# Substitutions in an antibody Fv modelled against ribonuclease VapC

The target was VapC, a bacterial ribonuclease. The site was a largely helical surface, with flanking loops, where aliphatic side chains lie among arginines and acidic residues.

Target sequence, possibly a single domain: MIVADTSVAVAGFARWHEWHAAARVALREGARLVAHSALETYSVLTRLPPPNRVSGVAVRDYLERSFSDSYLTLRPRDQRLLVPRLVELEVAGGAVYDALIALTAASAGASLLTCDRRARETYQRCGVDAHLLGR

Starting Fv: VH: QVQLQESGPGLVAPSQSLSITCTVSGFTSIFDSVNWVRQPPGKGLEWLGMILNGGRTHYNSALKSRLSISKDNSKSQVFLKMNSLHTDDTARYYCARGLAGLIDYWGQGTTLTVSS VL: DIVLTQSPASLSASVGETVTITCRASGNIGKYLAWYQQKQGKSPQLLVYYASSLADGVPSRFSGSGSGTQYSLKINSLQPDDFGSYYCQHYYGAPYTFGGGTKLEIK

In silico complex, binder last:
Amino acid sequence: MIVADTSVAVAGFARWHEWHAAARVALREGARLVAHSALETYSVLTRLPPPNRVSGVAVRDYLERSFSDSYLTLRPRDQRLLVPRLVELEVAGGAVYDALIALTAASAGASLLTCDRRARETYQRCGVDAHLLGR
Amino acid sequence: QVQLQESGPGLVAPSQSLSITCTVSGFTSIFDSVNWVRQPPGKGLEWLGMILNGGRTHYNSALKSRLSISKDNSKSQVFLKMNSLHTDDTARYYCARGLAGLIDYWGQGTTLTVSS
Amino acid sequence: DIVLTQSPASLSASVGETVTITCRASGNIGKYLAWYQQKQGKSPQLLVYYASSLADGVPSRFSGSGSGTQYSLKINSLQPDDFGSYYCQHYYGAPYTFGGGTKLEIK
Repeated sequence: MIVADTSVAVAGFARWHEWHAAARVALREGARLVAHSALETYSVLTRLPPPNRVSGVAVRDYLERSFSDSYLTLRPRDQRLLVPRLVELEVAGGAVYDALIALTAASAGASLLTCDRRARETYQRCGVDAHLLGR
Repeated sequence: QVQLQESGPGLVAPSQSLSITCTVSGFTSIFDSVNWVRQPPGKGLEWLGMILNGGRTHYNSALKSRLSISKDNSKSQVFLKMNSLHTDDTARYYCARGLAGLIDYWGQGTTLTVSS
Repeated sequence: DIVLTQSPASLSASVGETVTITCRASGNIGKYLAWYQQKQGKSPQLLVYYASSLADGVPSRFSGSGSGTQYSLKINSLQPDDFGSYYCQHYYGAPYTFGGGTKLEIK
């Protein structure tokens, strides 16, 4: 199982993105999405400056077409353990959302696909098997 | 059910290295950790370190330069390695399951004697 | 590193008595404190976590309390099975540390 992070989901929508073609291949091959990444993808695309700003309806339709399976989530018991684990991982601030995505993918036994080099340190701390798109 | 079992060499000479294996079963969450704790004869408990499911480690500050904790997920095994042994390292060594930092299940322990 | 200081180091008491063991932390540990019982020749067993929550199967005559830097374990109506060693341990953040232990002996 392969999970796309927010950067890959955004790239899969944005035709102008340098990784668009590679992201489209990953999505067509059945990459899954963590629930938080769906929310982040919506936020990112609807906040783009004109002329690239995307309507909420267009993002909803994209997510439904591209990710027909249910989104991945932590079990409620494991969700309770997330913050204690973040303390153990020494992950704080904005990086906590990358850690949530990574730990959710790892809990499902999945590899994680990203175009975001900045997130790789957090993914490595979490111990998820993460790969850069296009390499 | 959670189970942990230690196995080690029993007797080791000073200045040599220690390797102890913890075989684990019944861990159902990626939020589990394995902790190492030792107890010298007639003395108290000393936390040595831990390894998180994803492989990140933490160590006792005083022993950090001599310790290494690693794991082999395919064998359900966690390893404690300690270099430059002293006679003061003679102790019973335990592995124990942690969850959110709390240690809740302990192995039986294995005794290490460091003697010439 | 946070240092835990247990008092007393040893204690003699009779069956039926009530005893209190204390654990003082060198810094605030936010109730992330556990208590363990160790009977001679056995592995430690969890009694109390989060300062005051009893582990499964622990008799209600055990109680934990405290916050910040001051914690205690109280054992009401001591039974023969309660004699042994007791350790506090913090899990506020790594590295973790144990207290020095309290040996509870039959008078």

All structures and binding effects here were predicted, and none were measured. Binder residues carry HC (heavy chain) or LC (light chain), and unprefixed residues are the target's. Numbering is sequential along each chain. Each design was built on and compared with the reference, the best design up to that point.

## Design 1: HC p.Ile30Val + HC p.Asp32Asn + HC p.Gly101Ser + LC p.Tyr96Thr

Upon these substitutions, the complex was predicted to form far less readily. HC Ile30 had rested against Leu103, Ala106 and Ser107, and its backbone, like that of HC Asp32, had hydrogen-bonded to Arg85. HC Gly101 and LC Tyr96 had both bonded to Glu88. Smaller side chains at HC 30 and LC 96 may have fallen short of their partners, but no reliable placement emerged to show it.

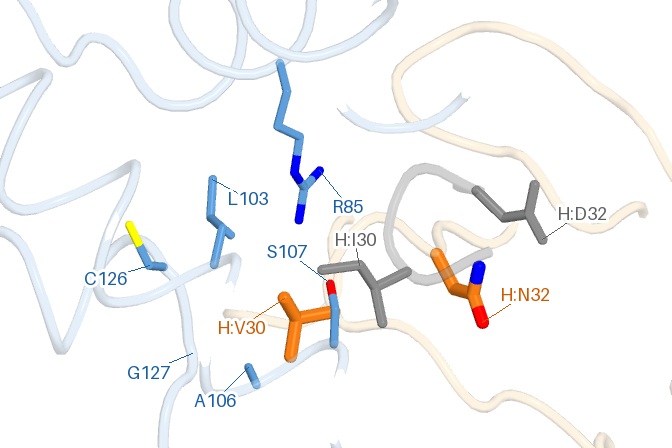
HC p.Ile30Val + HC p.Asp32Asn near Arg85, Leu103 and Ala106, with old side chains gray, new ones orange and target residues blue. These views use one predicted model apiece and draw its polar contacts as dashes; the description keeps to bonds found in a majority of the models.

## Design 2: HC p.Arg56Leu

This substitution probably gave tighter binding than the reference, by prediction. In CDR-H2, HC Arg56 had touched Leu89 and salt-bridged to Glu90, but had also held its positive charge beside Arg125. Leucine kept only the packing against Arg125. Relief of repulsion plausibly outweighed the lost contacts, and this design became the reference.

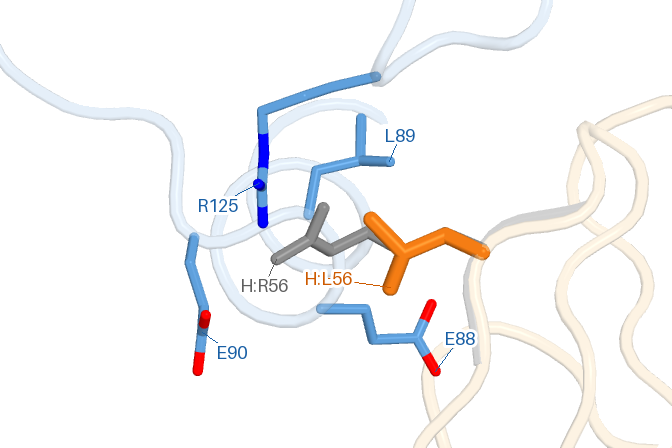
HC p.Arg56Leu with Leu89, Glu90 and Arg125.

## Design 3: HC p.Ser29Asp + HC p.Leu52Arg

The computed verdict on this pair was strongly detrimental. HC Ser29 had hydrogen-bonded to Asp78, and HC Leu52 had nestled among Arg85, Glu88 and Leu89. The variant's position was uncertain, but either substitution could have brought like charges together, at Asp78 or at Arg85.

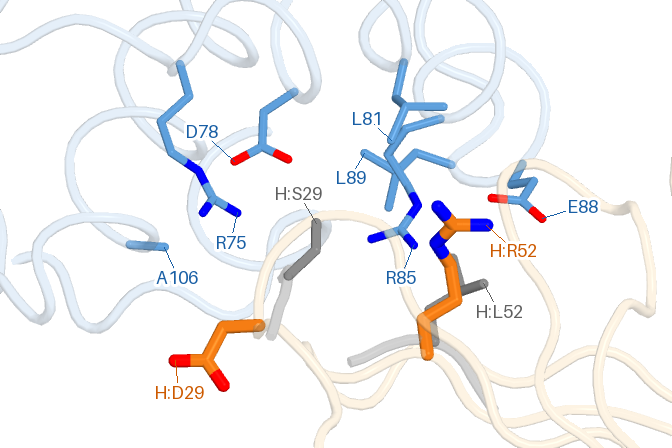
HC p.Ser29Asp + HC p.Leu52Arg laid onto the earlier pose, near Asp78, Arg85 and Glu88.

## Design 4: HC p.Ser29Asn + HC p.Ser33Glu + HC p.Gly101Val + LC p.Tyr92Ser

With these introduced, we saw much looser predicted binding and no settled arrangement. HC Ser33 and LC Tyr92 had only grazed Arg85 and Val87, respectively, whereas HC Ser29 and HC Gly101 had bonded to Asp78 and Glu88. A branched valine may have crowded the backbone approach to Glu88, though no substitution could be singled out.

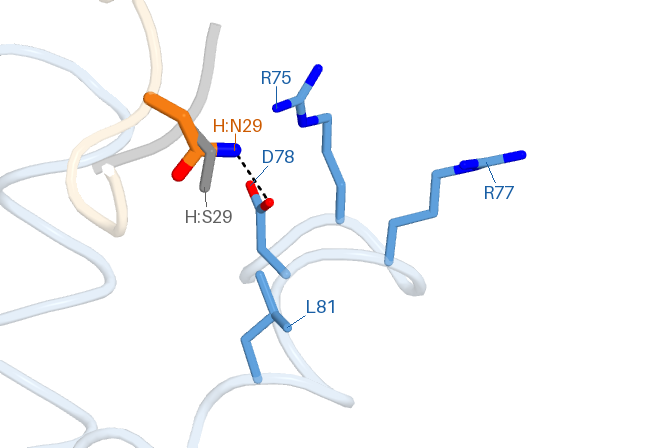
HC p.Ser29Asn with Arg75, Arg77 and Asp78.

## Design 5: HC p.Asp32Thr + HC p.Leu52Asp + HC p.Leu56Thr + HC p.Leu99Thr

Relative to the reference, this set greatly weakened the modelled association. Besides altering HC Asp32, whose backbone bonded to Arg85, it shortened the leucines that had covered Leu89, Arg125 and Leu81. Lost nonpolar surface was a reasonable suspect, but there was no dependable complex to inspect.

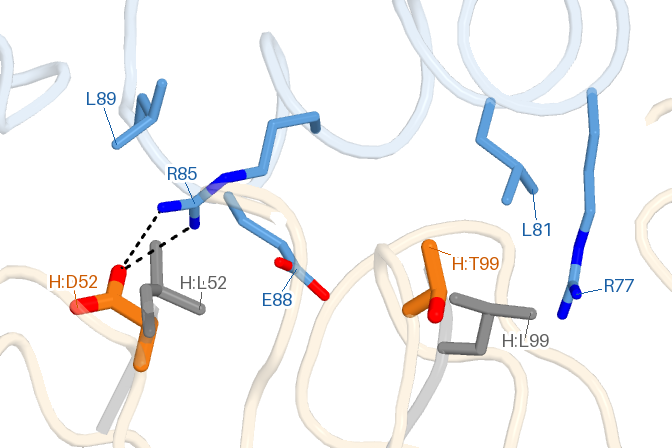
HC p.Leu52Asp + HC p.Leu99Thr near Leu81, Arg85 and Leu89.

## Design 6: HC p.Phe31Glu + HC p.Leu52His + LC p.Tyr92Leu + LC p.Tyr96Lys

Predicted affinity following these substitutions turned out far lower, and the Fv could not be placed with confidence. In CDR-H1, HC Phe31 had lain among Leu74, Asp78, Leu81, Leu82, Arg85 and Leu103, a largely greasy pocket ill suited to a carboxylate. The residues meeting Leu89, Val87 and Glu88 changed too, so the cause remained unresolved.

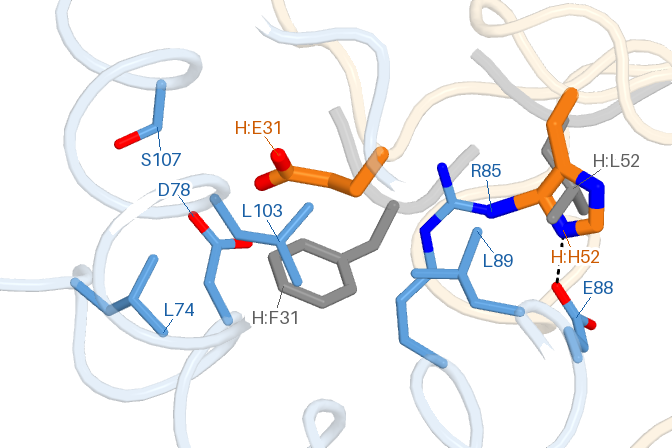
HC p.Phe31Glu + HC p.Leu52His with Leu74, Asp78, Arg85 and Leu89.

## Design 7: HC p.Leu99Glu + LC p.Ala94Pro

Upon this pair of substitutions, the modelled complex formed more readily. In CDR-H3, HC Glu99 retained leucine's contact with Leu81 and added a salt bridge to Arg77, as a long side chain with an acidic tip can. LC Pro94 leaned on Glu88, where alanine had made no lasting contact, while HC Met50 lost touch with that residue. Either substitution may have helped, and both entered the reference.

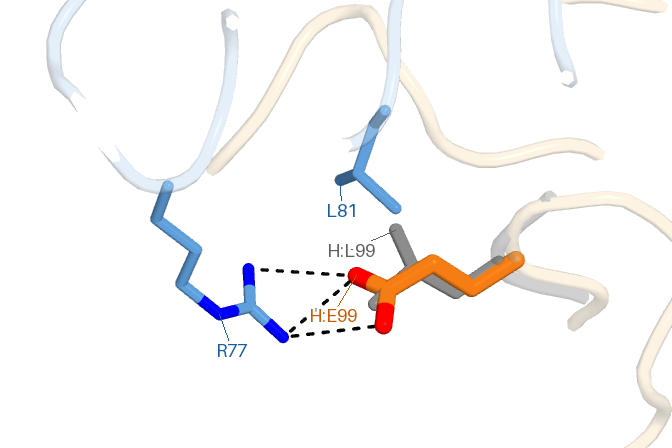
HC p.Leu99Glu with Arg77 and Leu81.

## Design 8: HC p.Asp32Glu + HC p.His58Lys + LC p.Tyr32Phe + LC p.Gly93Phe

This combination was flagged as probably tighter than the reference in the predictions. HC His58 had touched Glu90 and bonded to the Glu88 backbone; lysine instead salt-bridged to Glu90, despite the nearby charge of Arg125. LC Phe93 spread across Val87 and Glu90, where glycine had only brushed Val87. HC Glu32 gave up the backbone bond to Arg85, and LC 32 stayed out of steady contact.

Elsewhere, HC Thr28 gained a backbone bond to Arg75, and HC Met50 returned to Glu88 as LC Pro94 drew back. The new contacts around Glu90 were a plausible source of the gain, though none was tested alone. All four substitutions were carried forward.

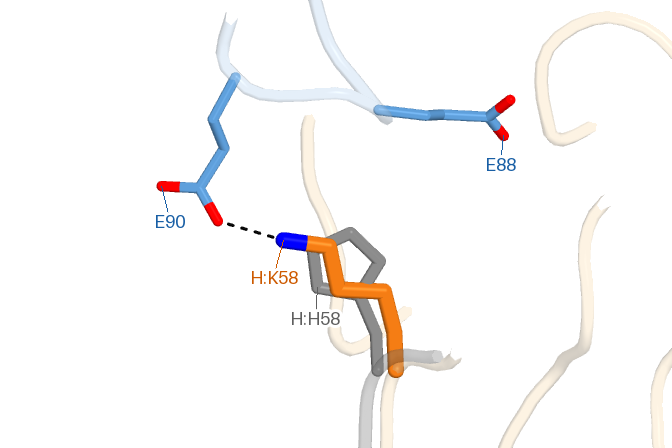
HC p.His58Lys with Glu88 and Glu90.

## Design 9: HC p.Ser29Lys + HC p.Phe31Lys + HC p.Leu52Val + LC p.Pro94Tyr

The computed verdict here was severely detrimental. The Fv adopted a different pose, in which the new HC residues made no persistent contact, forfeiting the bond to Asp78 and the packing around Arg85. LC Tyr94 met Pro84 and hydrogen-bonded to Glu88, apparently too little to compensate.

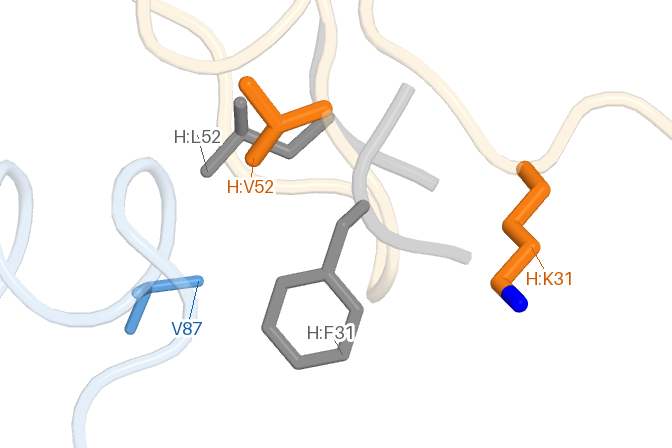
HC p.Phe31Lys + HC p.Leu52Val, with the old binder laid onto the new pose and Val87 drawn.

## Design 10: HC p.Gly54Leu + LC p.Tyr96Asp

Introducing these gave far looser predicted binding, with no credible docking. HC Gly54 had skimmed Cys126 and Gly127, perhaps leaving little room for leucine. LC Tyr96 had both packed against and bonded to Glu88, which aspartate would be expected to repel.

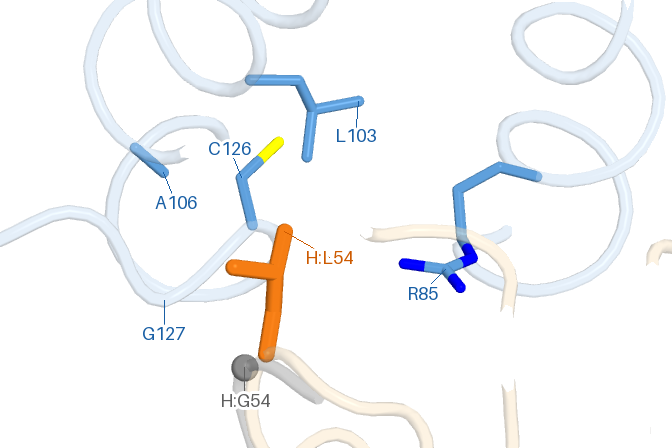
HC p.Gly54Leu laid onto the earlier pose, near Cys126 and Gly127.

## Design 11: LC p.Tyr92Leu

Relative to the reference, this substitution sharply weakened the predicted association. In CDR-L3, the tyrosine had made only glancing contact with Val87. With leucine the pose shifted: LC Leu92 met Ile2, LC Phe93 left Val87 and Glu90, and HC Met50 left Glu88. The tyrosine's own contact could hardly explain so large a loss; it may have supported the loop's shape.

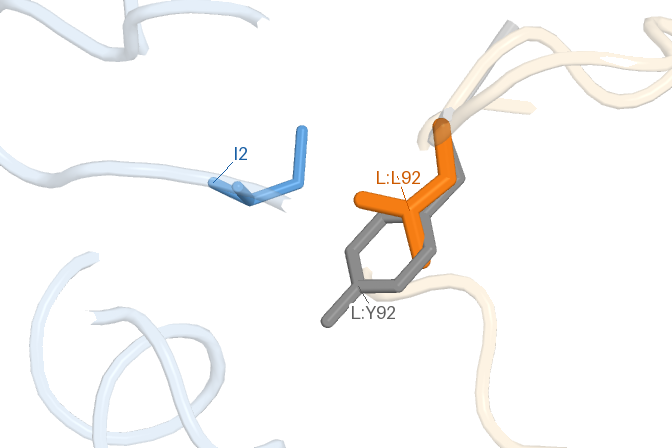
LC p.Tyr92Leu with Ile2, the old binder laid onto the new pose.

## Design 12: HC p.Thr28Arg + HC p.Gly101Asp

Computed affinity following this pair turned out much lower. HC Thr28 and HC Gly101 had bonded through their backbones to Arg75 and Glu88, respectively. Each substitution put a like charge near that partner, so repulsion seemed plausible, although the resulting structure was too uncertain to confirm it.

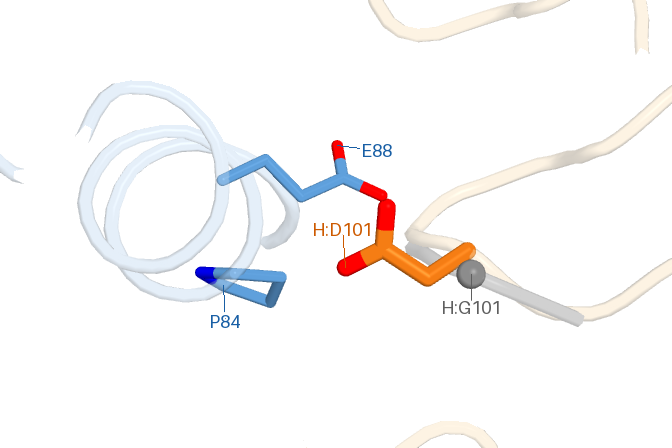
HC p.Gly101Asp laid onto the earlier pose, beside Pro84 and Glu88.

## Design 13: HC p.Ser29Tyr + HC p.Ile30Leu + HC p.Phe31Glu + HC p.Gly54Gln

Upon these substitutions, the complex was expected to form far less readily, and its geometry was unresolved. They rewrote the CDR-H1 stretch that had engaged Asp78, Arg85 and Leu103, and added bulk near Cys126. Replacing the aromatic ring with a charge was again a suspect, but not the only one.

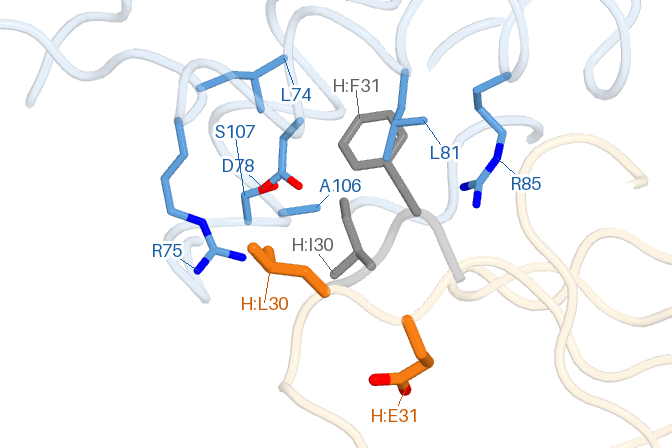
HC p.Ile30Leu + HC p.Phe31Glu laid onto the earlier pose, near Leu74, Asp78, Arg85 and Ala106.

## Design 14: HC p.Phe31Asp + HC p.Gly54Lys

This pair was probably far looser than the reference, in a prediction that gave no trustworthy orientation. Aspartate could hardly have replaced the ring's packing against Leu74, Leu81 and Leu103, and lysine may have crowded the close approach to Cys126 and Gly127.

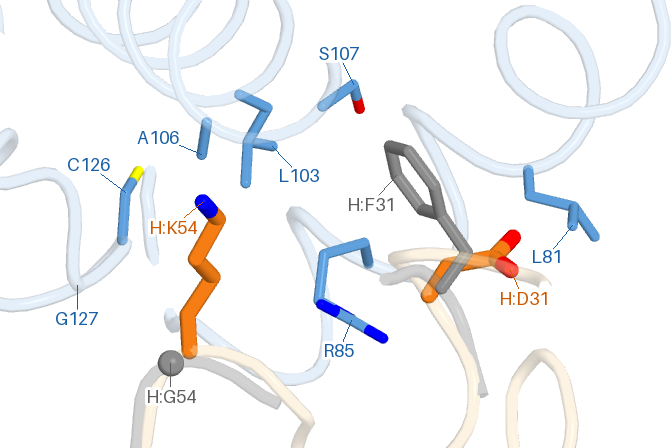
HC p.Phe31Asp + HC p.Gly54Lys laid onto the earlier pose, near Leu81, Leu103, Cys126 and Gly127.

## The resulting Fv

Design 8 was the best overall, with a confidently modelled interface and much stronger predicted binding than the start. It carried HC p.Asp32Glu + HC p.Arg56Leu + HC p.His58Lys + HC p.Leu99Glu + LC p.Tyr32Phe + LC p.Gly93Phe + LC p.Ala94Pro.

Final sequence: VH: QVQLQESGPGLVAPSQSLSITCTVSGFTSIFESVNWVRQPPGKGLEWLGMILNGGLTKYNSALKSRLSISKDNSKSQVFLKMNSLHTDDTARYYCARGEAGLIDYWGQGTTLTVSS VL: DIVLTQSPASLSASVGETVTITCRASGNIGKFLAWYQQKQGKSPQLLVYYASSLADGVPSRFSGSGSGTQYSLKINSLQPDDFGSYYCQHYYFPPYTFGGGTKLEIK

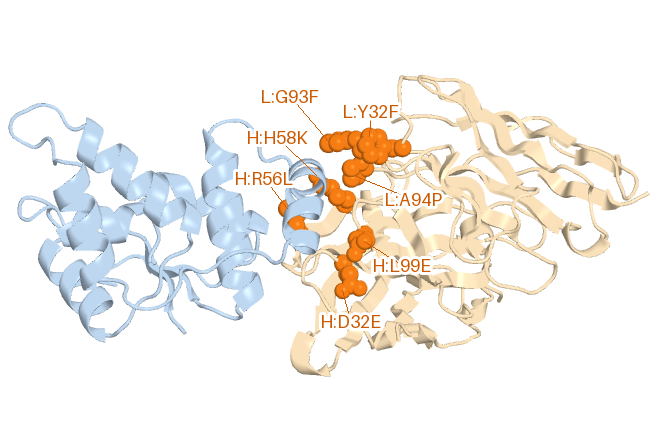
The whole final complex, with the target pale blue, the binder pale orange and side chains differing from the start as orange spheres.

## What this target wants

The predictions favored a nonpolar core: HC Ile30 against Leu103 and Ala106, aromatic HC Phe31 in the leucine-lined pocket, and HC Leu52 beside Arg85 and Leu89. Around it, they favored a small hydroxyl at HC 29 for Asp78, and HC Gly101 and LC Tyr96 bonding to Glu88. At the rim, they preferred leucine to arginine at HC 56, an acid at HC 99 for Arg77, a lysine at HC 58 for Glu90, and a ring at LC 93 over Val87.

They disfavored charge at HC 31, bulk at HC 54 or HC 101, acids facing Asp78 or Glu88, and replacing LC Tyr92, despite its slight contact. Only HC p.Arg56Leu and LC p.Tyr92Leu were tested singly, so the other preferences remained inferences from combined substitutions.